# Mutating a nanobody against a Serratia PapG domain protein

The target is a PapG chaperone-binding domain-containing protein from Serratia.

Target sequence: MPGGAQCVAPEVSQNICDIRKRLIELNHGRLRAEEINGNAATAQLTVVCTMPFTVPVMSADRSGDLYFNGGKQFRSELKINGVDIGTGLVVKTNSAGTPLTLTSTLAGYDGSVGEFQGSKIIIVSLP

Starting nanobody, numbered sequentially rather than by an antibody scheme: EVQLVESGGGVVQPGGSLRLSCVASRIFSSNSIMAWYRQTPGNQRDWLATITFQGYPSYADSVKGRFTVSRDNAKNTVYLQMNSLRPEDTALYYCRDNQNGYWGQGTLVTVSS

Here is the predicted structure of the unmutated complex.
Amino acid sequence: MPGGAQCVAPEVSQNICDIRKRLIELNHGRLRAEEINGNAATAQLTVVCTMPFTVPVMSADRSGDLYFNGGKQFRSELKINGVDIGTGLVVKTNSAGTPLTLTSTLAGYDGSVGEFQGSKIIIVSLP
Amino acid sequence: EVQLVESGGGVVQPGGSLRLSCVASRIFSSNSIMAWYRQTPGNQRDWLATITFQGYPSYADSVKGRFTVSRDNAKNTVYLQMNSLRPEDTALYYCRDNQNGYWGQGTLVTVSS
């Protein structure tokens, strides 16, 4: 389009895509040992771009698993709209934002007692 | 406060299929997380599958590829499709409301050769 050719230039350097909230908490609550495996928590993750874009959303470390207690067994398996966050999901979005479902499902319980917690960084990459 | 009723259990030969149903007494909330477990005598319940309200499933490694969890929110029902059944799948199968902690009474699946 006459204006169309010029209209695509803005996304090169000026477009900012981000996740609306800086911190998204997934709280599994207090669980008995037999309740841990398969327990899930969900939260909304909203991807916003200042103008229409298609952007990948994934974990910074390219892993969908958040291991607890320094081990390789007890973990949260993290997914966005059912897709492992290590693999990532391509999202079409704009300034209104696109809500996604972030899910944490516990697996591999190792018999540990006490509090478990962890964090993982999710990024939105510009193409 | 929520009652869960499982059905669809029975006797099946190895390699066979069964579909379990779990009907809830209340309309599922938009935060509903439902799950399937099974239990053999003398053992703790083993997690099989979990499904979010939006229909996003998760599976234990032992059943991945053979079992499929699904839900029909309009019918307040969660399903477990079990394919390629093996004798070790013989167990009492439970539906659970993982958000609120309620258990069903279970439905028995027997896989015998």

Every structure and binding outcome here is a computed prediction, and none has been measured.

## Design 1: S58A

Following S58A, the complex is predicted to be about as stable as before. The binder's Ser58, in CDR2, rests against Thr105 on a target strand and hydrogen-bonds to it. Alanine keeps the contact without the bond, which suggests the hydroxyl is dispensable. The starting design remains the incumbent.

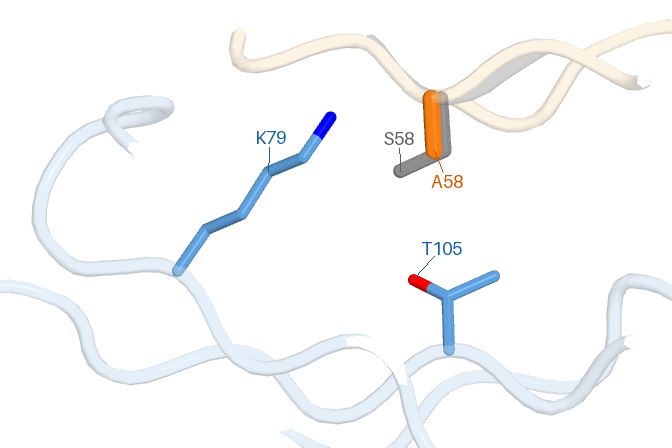
S58A beside target Lys79 and Thr105, with the old side chain in gray, the new one in orange and target residues in blue. Here and below, any dashes link polar atoms that lie close in one sampled model; the text goes by what most predictions agree on, which may be fewer bonds.

## Design 2: G101H

The prediction flags G101H as a possible affinity gain. The binder's Gly101, in CDR3, has no lasting contact with the target, whereas histidine reaches Glu35 on a target helix. A polar ring is a plausible partner for an acidic side chain, and the added contact may explain the gain. This design becomes the incumbent.

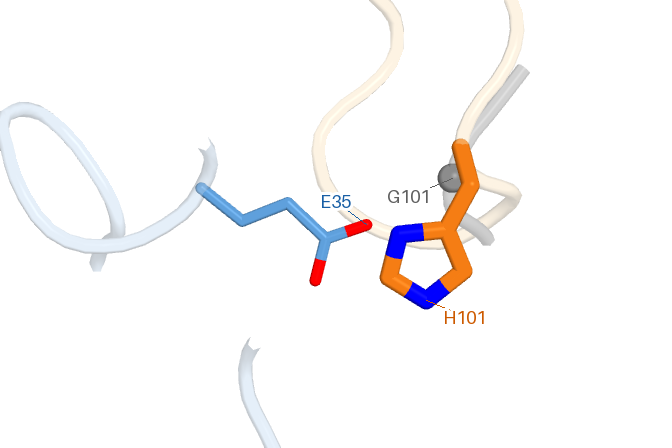
G101H with target Glu35.

## Design 3: T50I+P57R+Q99L

Taken as a set, T50I+P57R+Q99L appears to strongly disfavor binding in the model. In the incumbent's CDR2, Thr50 hydrogen-bonds to the backbone of target Gly38, and the backbone of Pro57 bonds to target Lys79. Gln99, in CDR3, has no regular partner.

The variant cannot be placed on the target with confidence. Isoleucine lacks threonine's hydroxyl and arginine removes proline's rigidity, but no single mutation can be blamed.

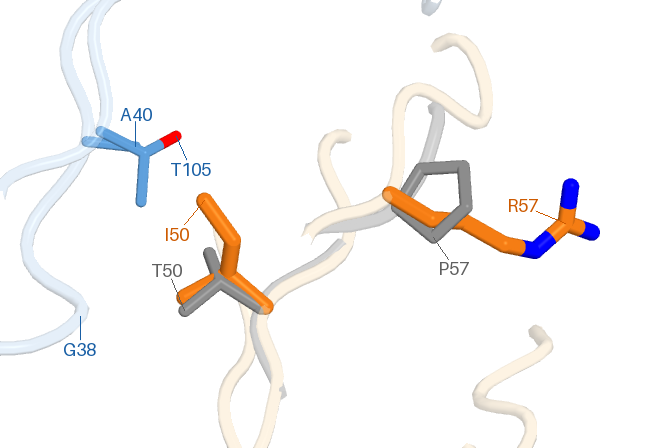
T50I and P57R laid onto the earlier design's pose, with target Gly38, Ala40 and Thr105.

## Design 4: S58Y

The S58Y variant is predicted to be a far worse binder than the incumbent. Serine's fit against target Thr105 gives way to an uncertain binding position. Since alanine is tolerated here, the likely problem is too little room for an aromatic ring.

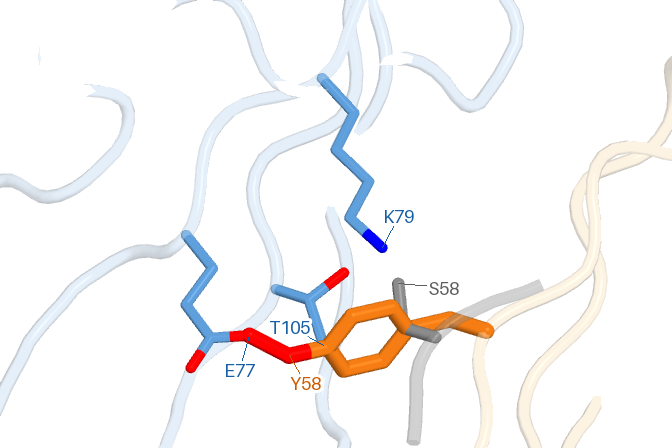
S58Y with target Glu77, Lys79 and Thr105.

## Design 5: I33L

The I33L mutation severely compromises predicted affinity. The binder's Ile33, in CDR1, sits against Ala40 on a target strand, and with leucine the model finds no reliable arrangement. Both side chains are hydrophobic and the same size, but isoleucine branches closer to the backbone, so shape may be what matters.

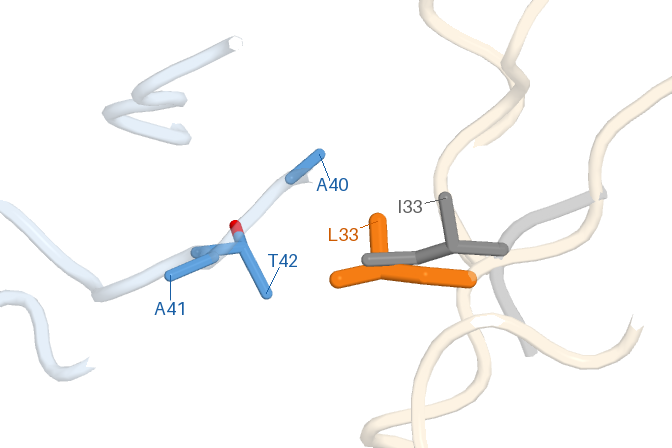
I33L with target Ala40, Ala41 and Thr42.

## Design 6: T52V+Q54E+Q99V

Following T52V+Q54E+Q99V, the modelled complex is more stable. The binder's Thr52, in CDR2, only grazes target Thr42 and Thr103, while valine settles against Thr42. Swapping a hydroxyl for a methyl could suit the nonpolar side of that threonine.

Binder position 54, also in CDR2, just brushes target Thr101 as either glutamine or glutamate, and position 99 makes no consistent contact before or after. Val52 shows the clearest change, but the credit belongs to the group. All three mutations enter the new incumbent.

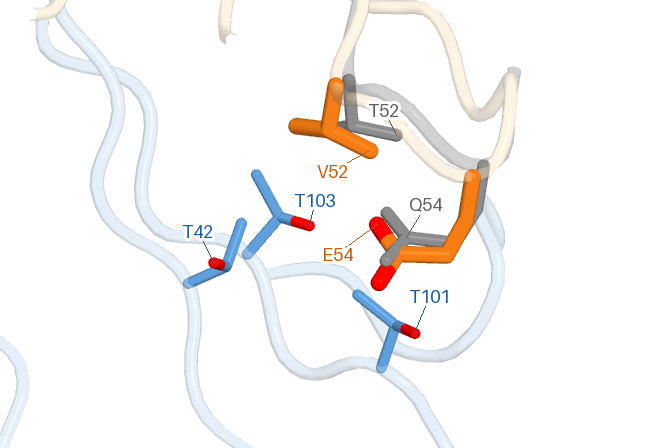
T52V and Q54E with target Thr42, Thr101 and Thr103.

## Design 7: Y56S

Y56S is flagged for a possible large loss of predicted affinity. The binder's Tyr56, in CDR2, lies across Asn81 and Gly82 in a target loop and Thr101 on a strand, and hydrogen-bonds to Asn81. Serine offers only a bond to the Gly82 backbone, apparently poor compensation for the ring. The binder's His101 also loses contact with target Glu35.

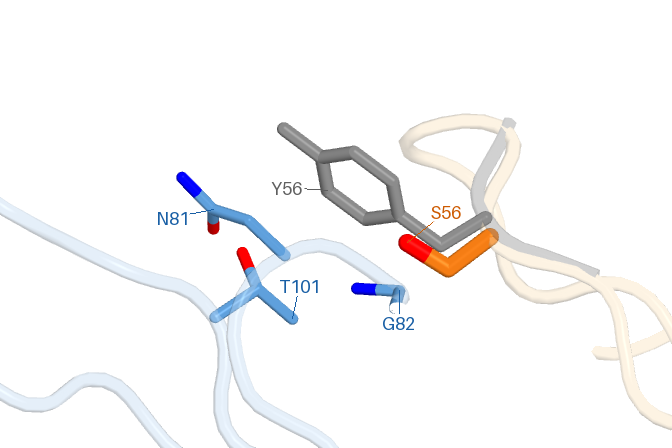
Y56S with target Asn81, Gly82 and Thr101.

## Design 8: T50S

Taken on its own, T50S is predicted to strongly disfavor binding. Both threonine and serine hydrogen-bond to the backbone of target Gly38, so the contacts do not explain the drop. Threonine's methyl group may fill space or hold the hydroxyl in position.

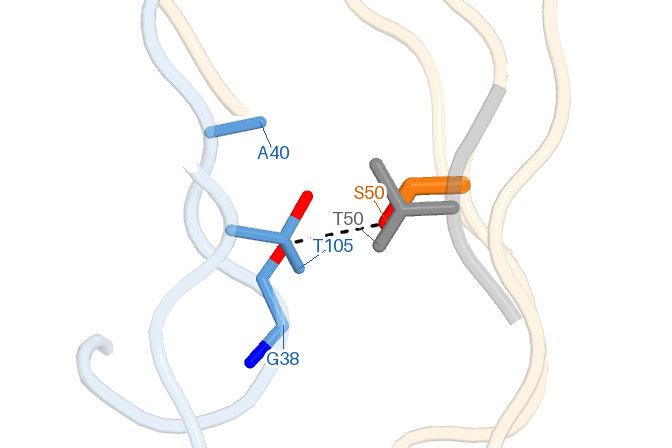
T50S with target Gly38, Ala40 and Thr105.

## Design 9: Y56F

In the model, the Y56F variant looks neither better nor worse than the incumbent. Phenylalanine gives up the hydrogen bond to target Asn81 but still covers Asn81, Gly82 and Thr101. Elsewhere, the backbone of binder Asn98 gains a bond to target Asn39. The ring seems to matter more than its hydroxyl, and the incumbent keeps Tyr56.

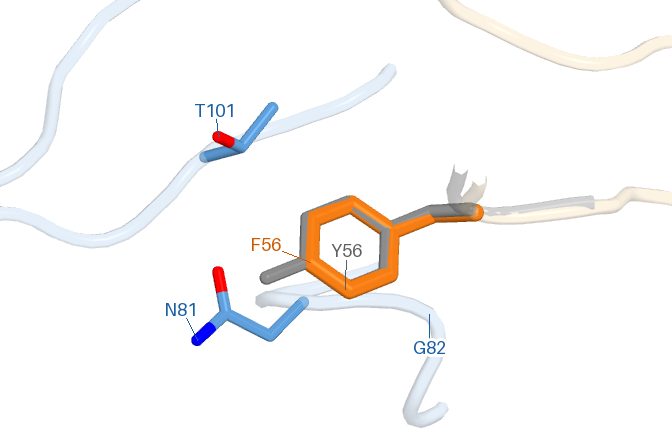
Y56F with target Asn81, Gly82 and Thr101.

## Design 10: R96P

The R96P mutation sharply reduces computed affinity. The binder's Arg96, in CDR3, leans against target Glu35, while proline has no stable target contact. Proline also restricts the backbone and removes its amide hydrogen, so the damage could come from a distorted CDR3 rather than the missing contact.

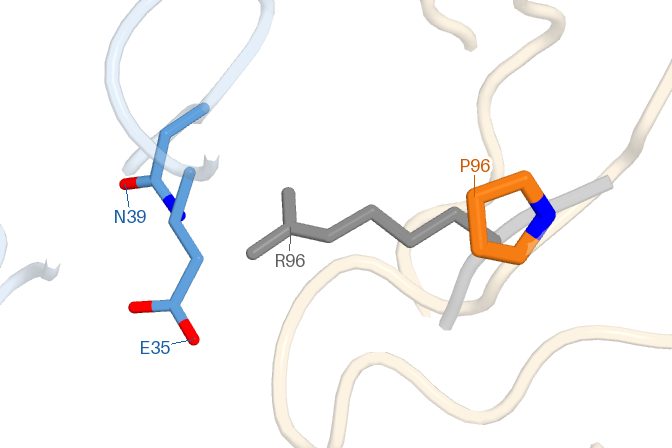
R96P with target Glu35 and Asn39.

## Design 11: Y56T

Following Y56T, the predicted complex is much less stable. Threonine touches target Gly82 but loses tyrosine's contacts with Asn81 and Thr101. Like serine, it appears too short to span this patch.

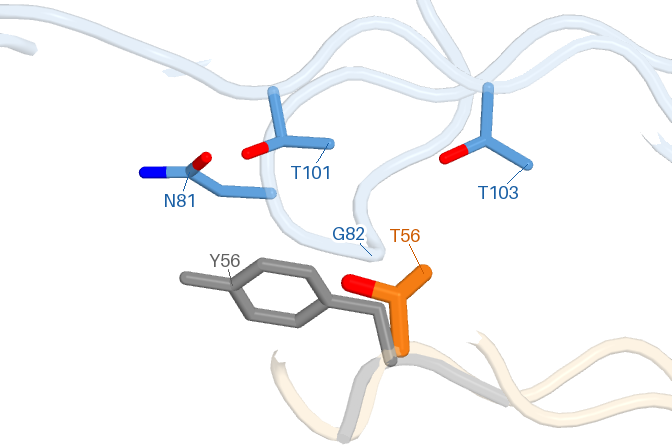
Y56T with target Asn81, Gly82, Thr101 and Thr103.

## Design 12: Y56S+S58R+R96Y

The model flags Y56S+S58R+R96Y as a possible large affinity loss. The binder's Ser56 has none of tyrosine's contacts. Arg58 keeps a hydrogen bond to target Thr105 and adds a salt bridge to Glu77, but brings its positive charge close to Lys79. Binder Tyr96 touches target Glu35, as arginine does, and hydrogen-bonds to it.

Elsewhere, binder Ile33 gains contact with target Ala41, and binder Arg45 forms a salt bridge to target Glu34. Meanwhile, the binder's Trp47 and His101 lose target Thr105 and Glu35, respectively. Y56S is very costly alone and could account for the result. The new polar contacts do not rescue it.

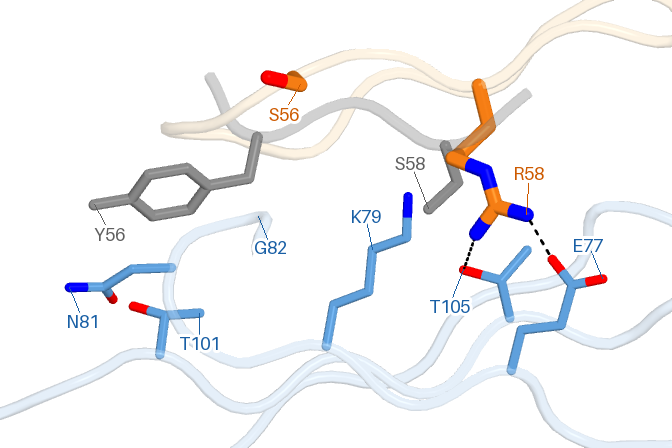
S58R and Y56S with target Glu77, Lys79, Asn81, Gly82, Thr101 and Thr105.

## Design 13: Y56E

By itself, Y56E appears to weigh heavily against binding in the prediction. The model no longer settles on a trustworthy placement. Glutamate replaces a broad ring with a flexible, charged side chain, probably a poor match for the uncharged patch of target Asn81, Gly82 and Thr101.

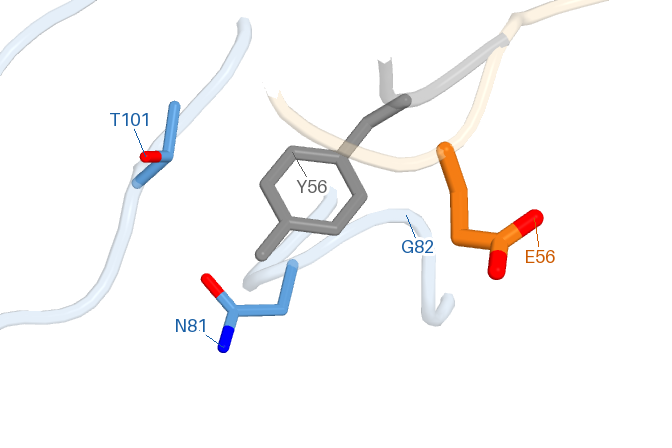
Y56E laid onto the earlier design's pose, with target Asn81, Gly82 and Thr101.

## Design 14: E54I

The E54I variant looks like a worse binder than the incumbent in the model. The binder's Glu54 only skims target Thr101, and isoleucine makes fuller contact, so the contacts do not account for the loss. This peripheral position may prefer a polar side chain that can stay in water.

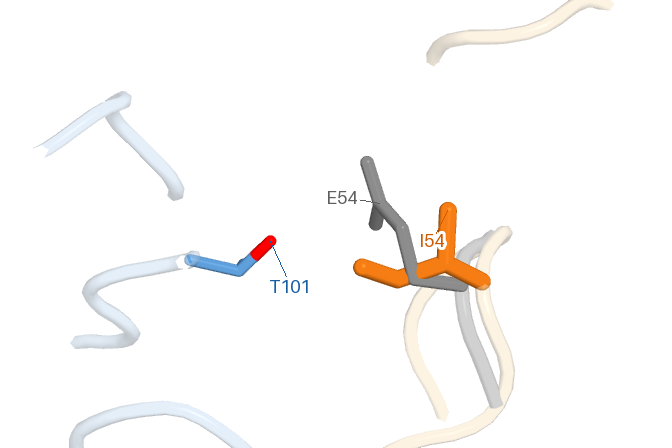
E54I with target Thr101.

## Design 15: N98Y

The N98Y mutation is expected to weaken affinity greatly. The binder's Asn98, in CDR3, nestles against target Asn39 and hydrogen-bonds to it and to the Ala40 backbone. Tyrosine instead contacts Gly38 and Asn39 and bonds to their backbone. The Ala40 bond disappears, as does the contact between binder His101 and target Glu35. The larger ring may be pushing CDR3 out of position.

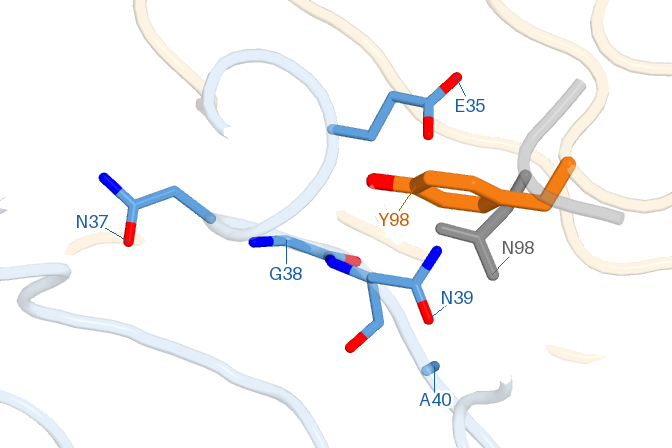
N98Y with target Glu35, Asn37, Gly38, Asn39 and Ala40.

## Design 16: Y56L

Following Y56L, the computed complex is less stable. Leucine still reaches target Asn81, Gly82 and Thr101, and the loss is milder than with serine, threonine or glutamate. It lacks the hydrogen bond to Asn81, but so does the tolerated phenylalanine. Hydrophobic bulk therefore seems to do part of the job, with a flat ring fitting better.

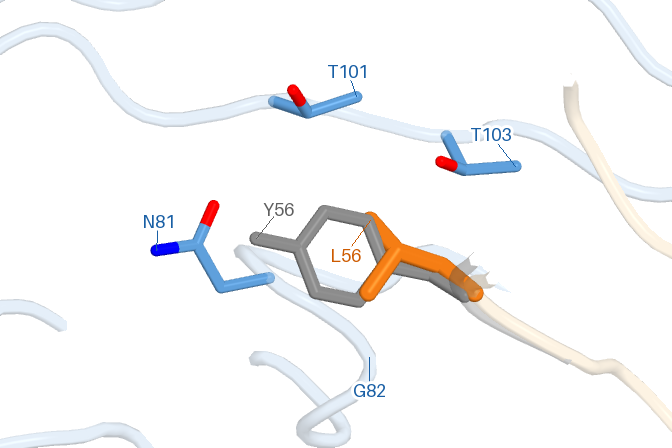
Y56L with target Asn81, Gly82, Thr101 and Thr103.

## Design 17: R96H

The prediction flags R96H as a possible affinity gain. Histidine gives up arginine's contact with target Glu35 and finds no lasting replacement, while the backbone of binder Asn98 gains a hydrogen bond to target Asn39.

That bond also appears in the neutral Y56F design, so it is an incomplete explanation. Histidine may simply let CDR3 sit more comfortably. Since histidine and proline both lose the Glu35 contact, proline's penalty more likely comes from its backbone. This design becomes the incumbent.

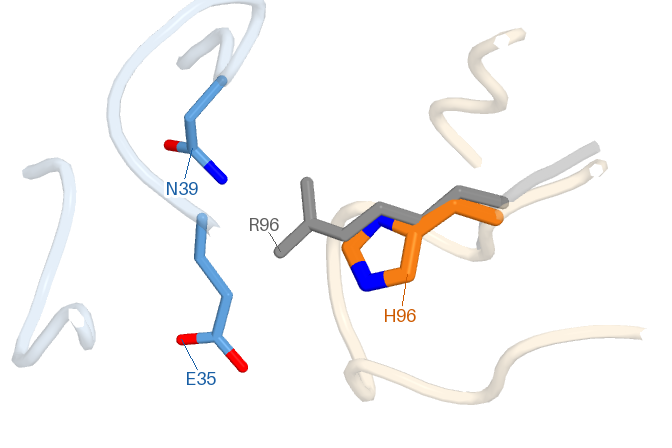
R96H with target Glu35 and Asn39.

## The final design

The best design overall is design 17, which carries T52V+Q54E+R96H+Q99V+G101H. It is predicted to bind far better than the starting nanobody, and its interface is modelled with confidence.

Final sequence: EVQLVESGGGVVQPGGSLRLSCVASRIFSSNSIMAWYRQTPGNQRDWLATIVFEGYPSYADSVKGRFTVSRDNAKNTVYLQMNSLRPEDTALYYCHDNVNHYWGQGTLVTVSS

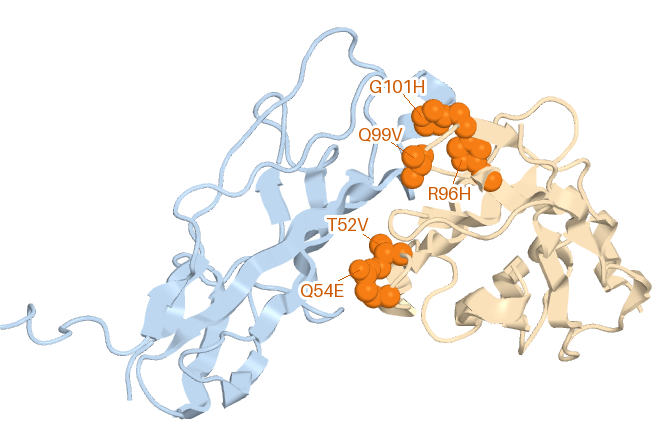
The whole final complex, with the target in pale blue, the binder in pale orange and the side chains that differ from the start as orange spheres.

## What this target wants

The predictions favor a close fit along the target's Asn37 to Thr42 stretch. On the binder, that means Ile33 against Ala40, Thr50 bonded to the Gly38 backbone and the compact Asn98 beside Asn39. Val52 against Thr42 fits too, though it is tested only in combination. The binder's framework residues Tyr37 and Trp47 also engage this stretch and are never varied, while its Pro57 supplies a backbone bond to target Lys79.

In CDR2, the models prefer an aromatic ring at position 56 to cover target Asn81, Gly82 and Thr101, a small residue at 58 beside target Thr105, and glutamate over isoleucine at 54. In CDR3, they favor histidine at 101, against target Glu35, and histidine at 96, which needs no direct contact.

They disfavor short or acidic side chains at binder position 56, tyrosine at 58 or 98, and proline at 96. Even conservative swaps deserve caution, since I33L and T50S both bring large predicted losses.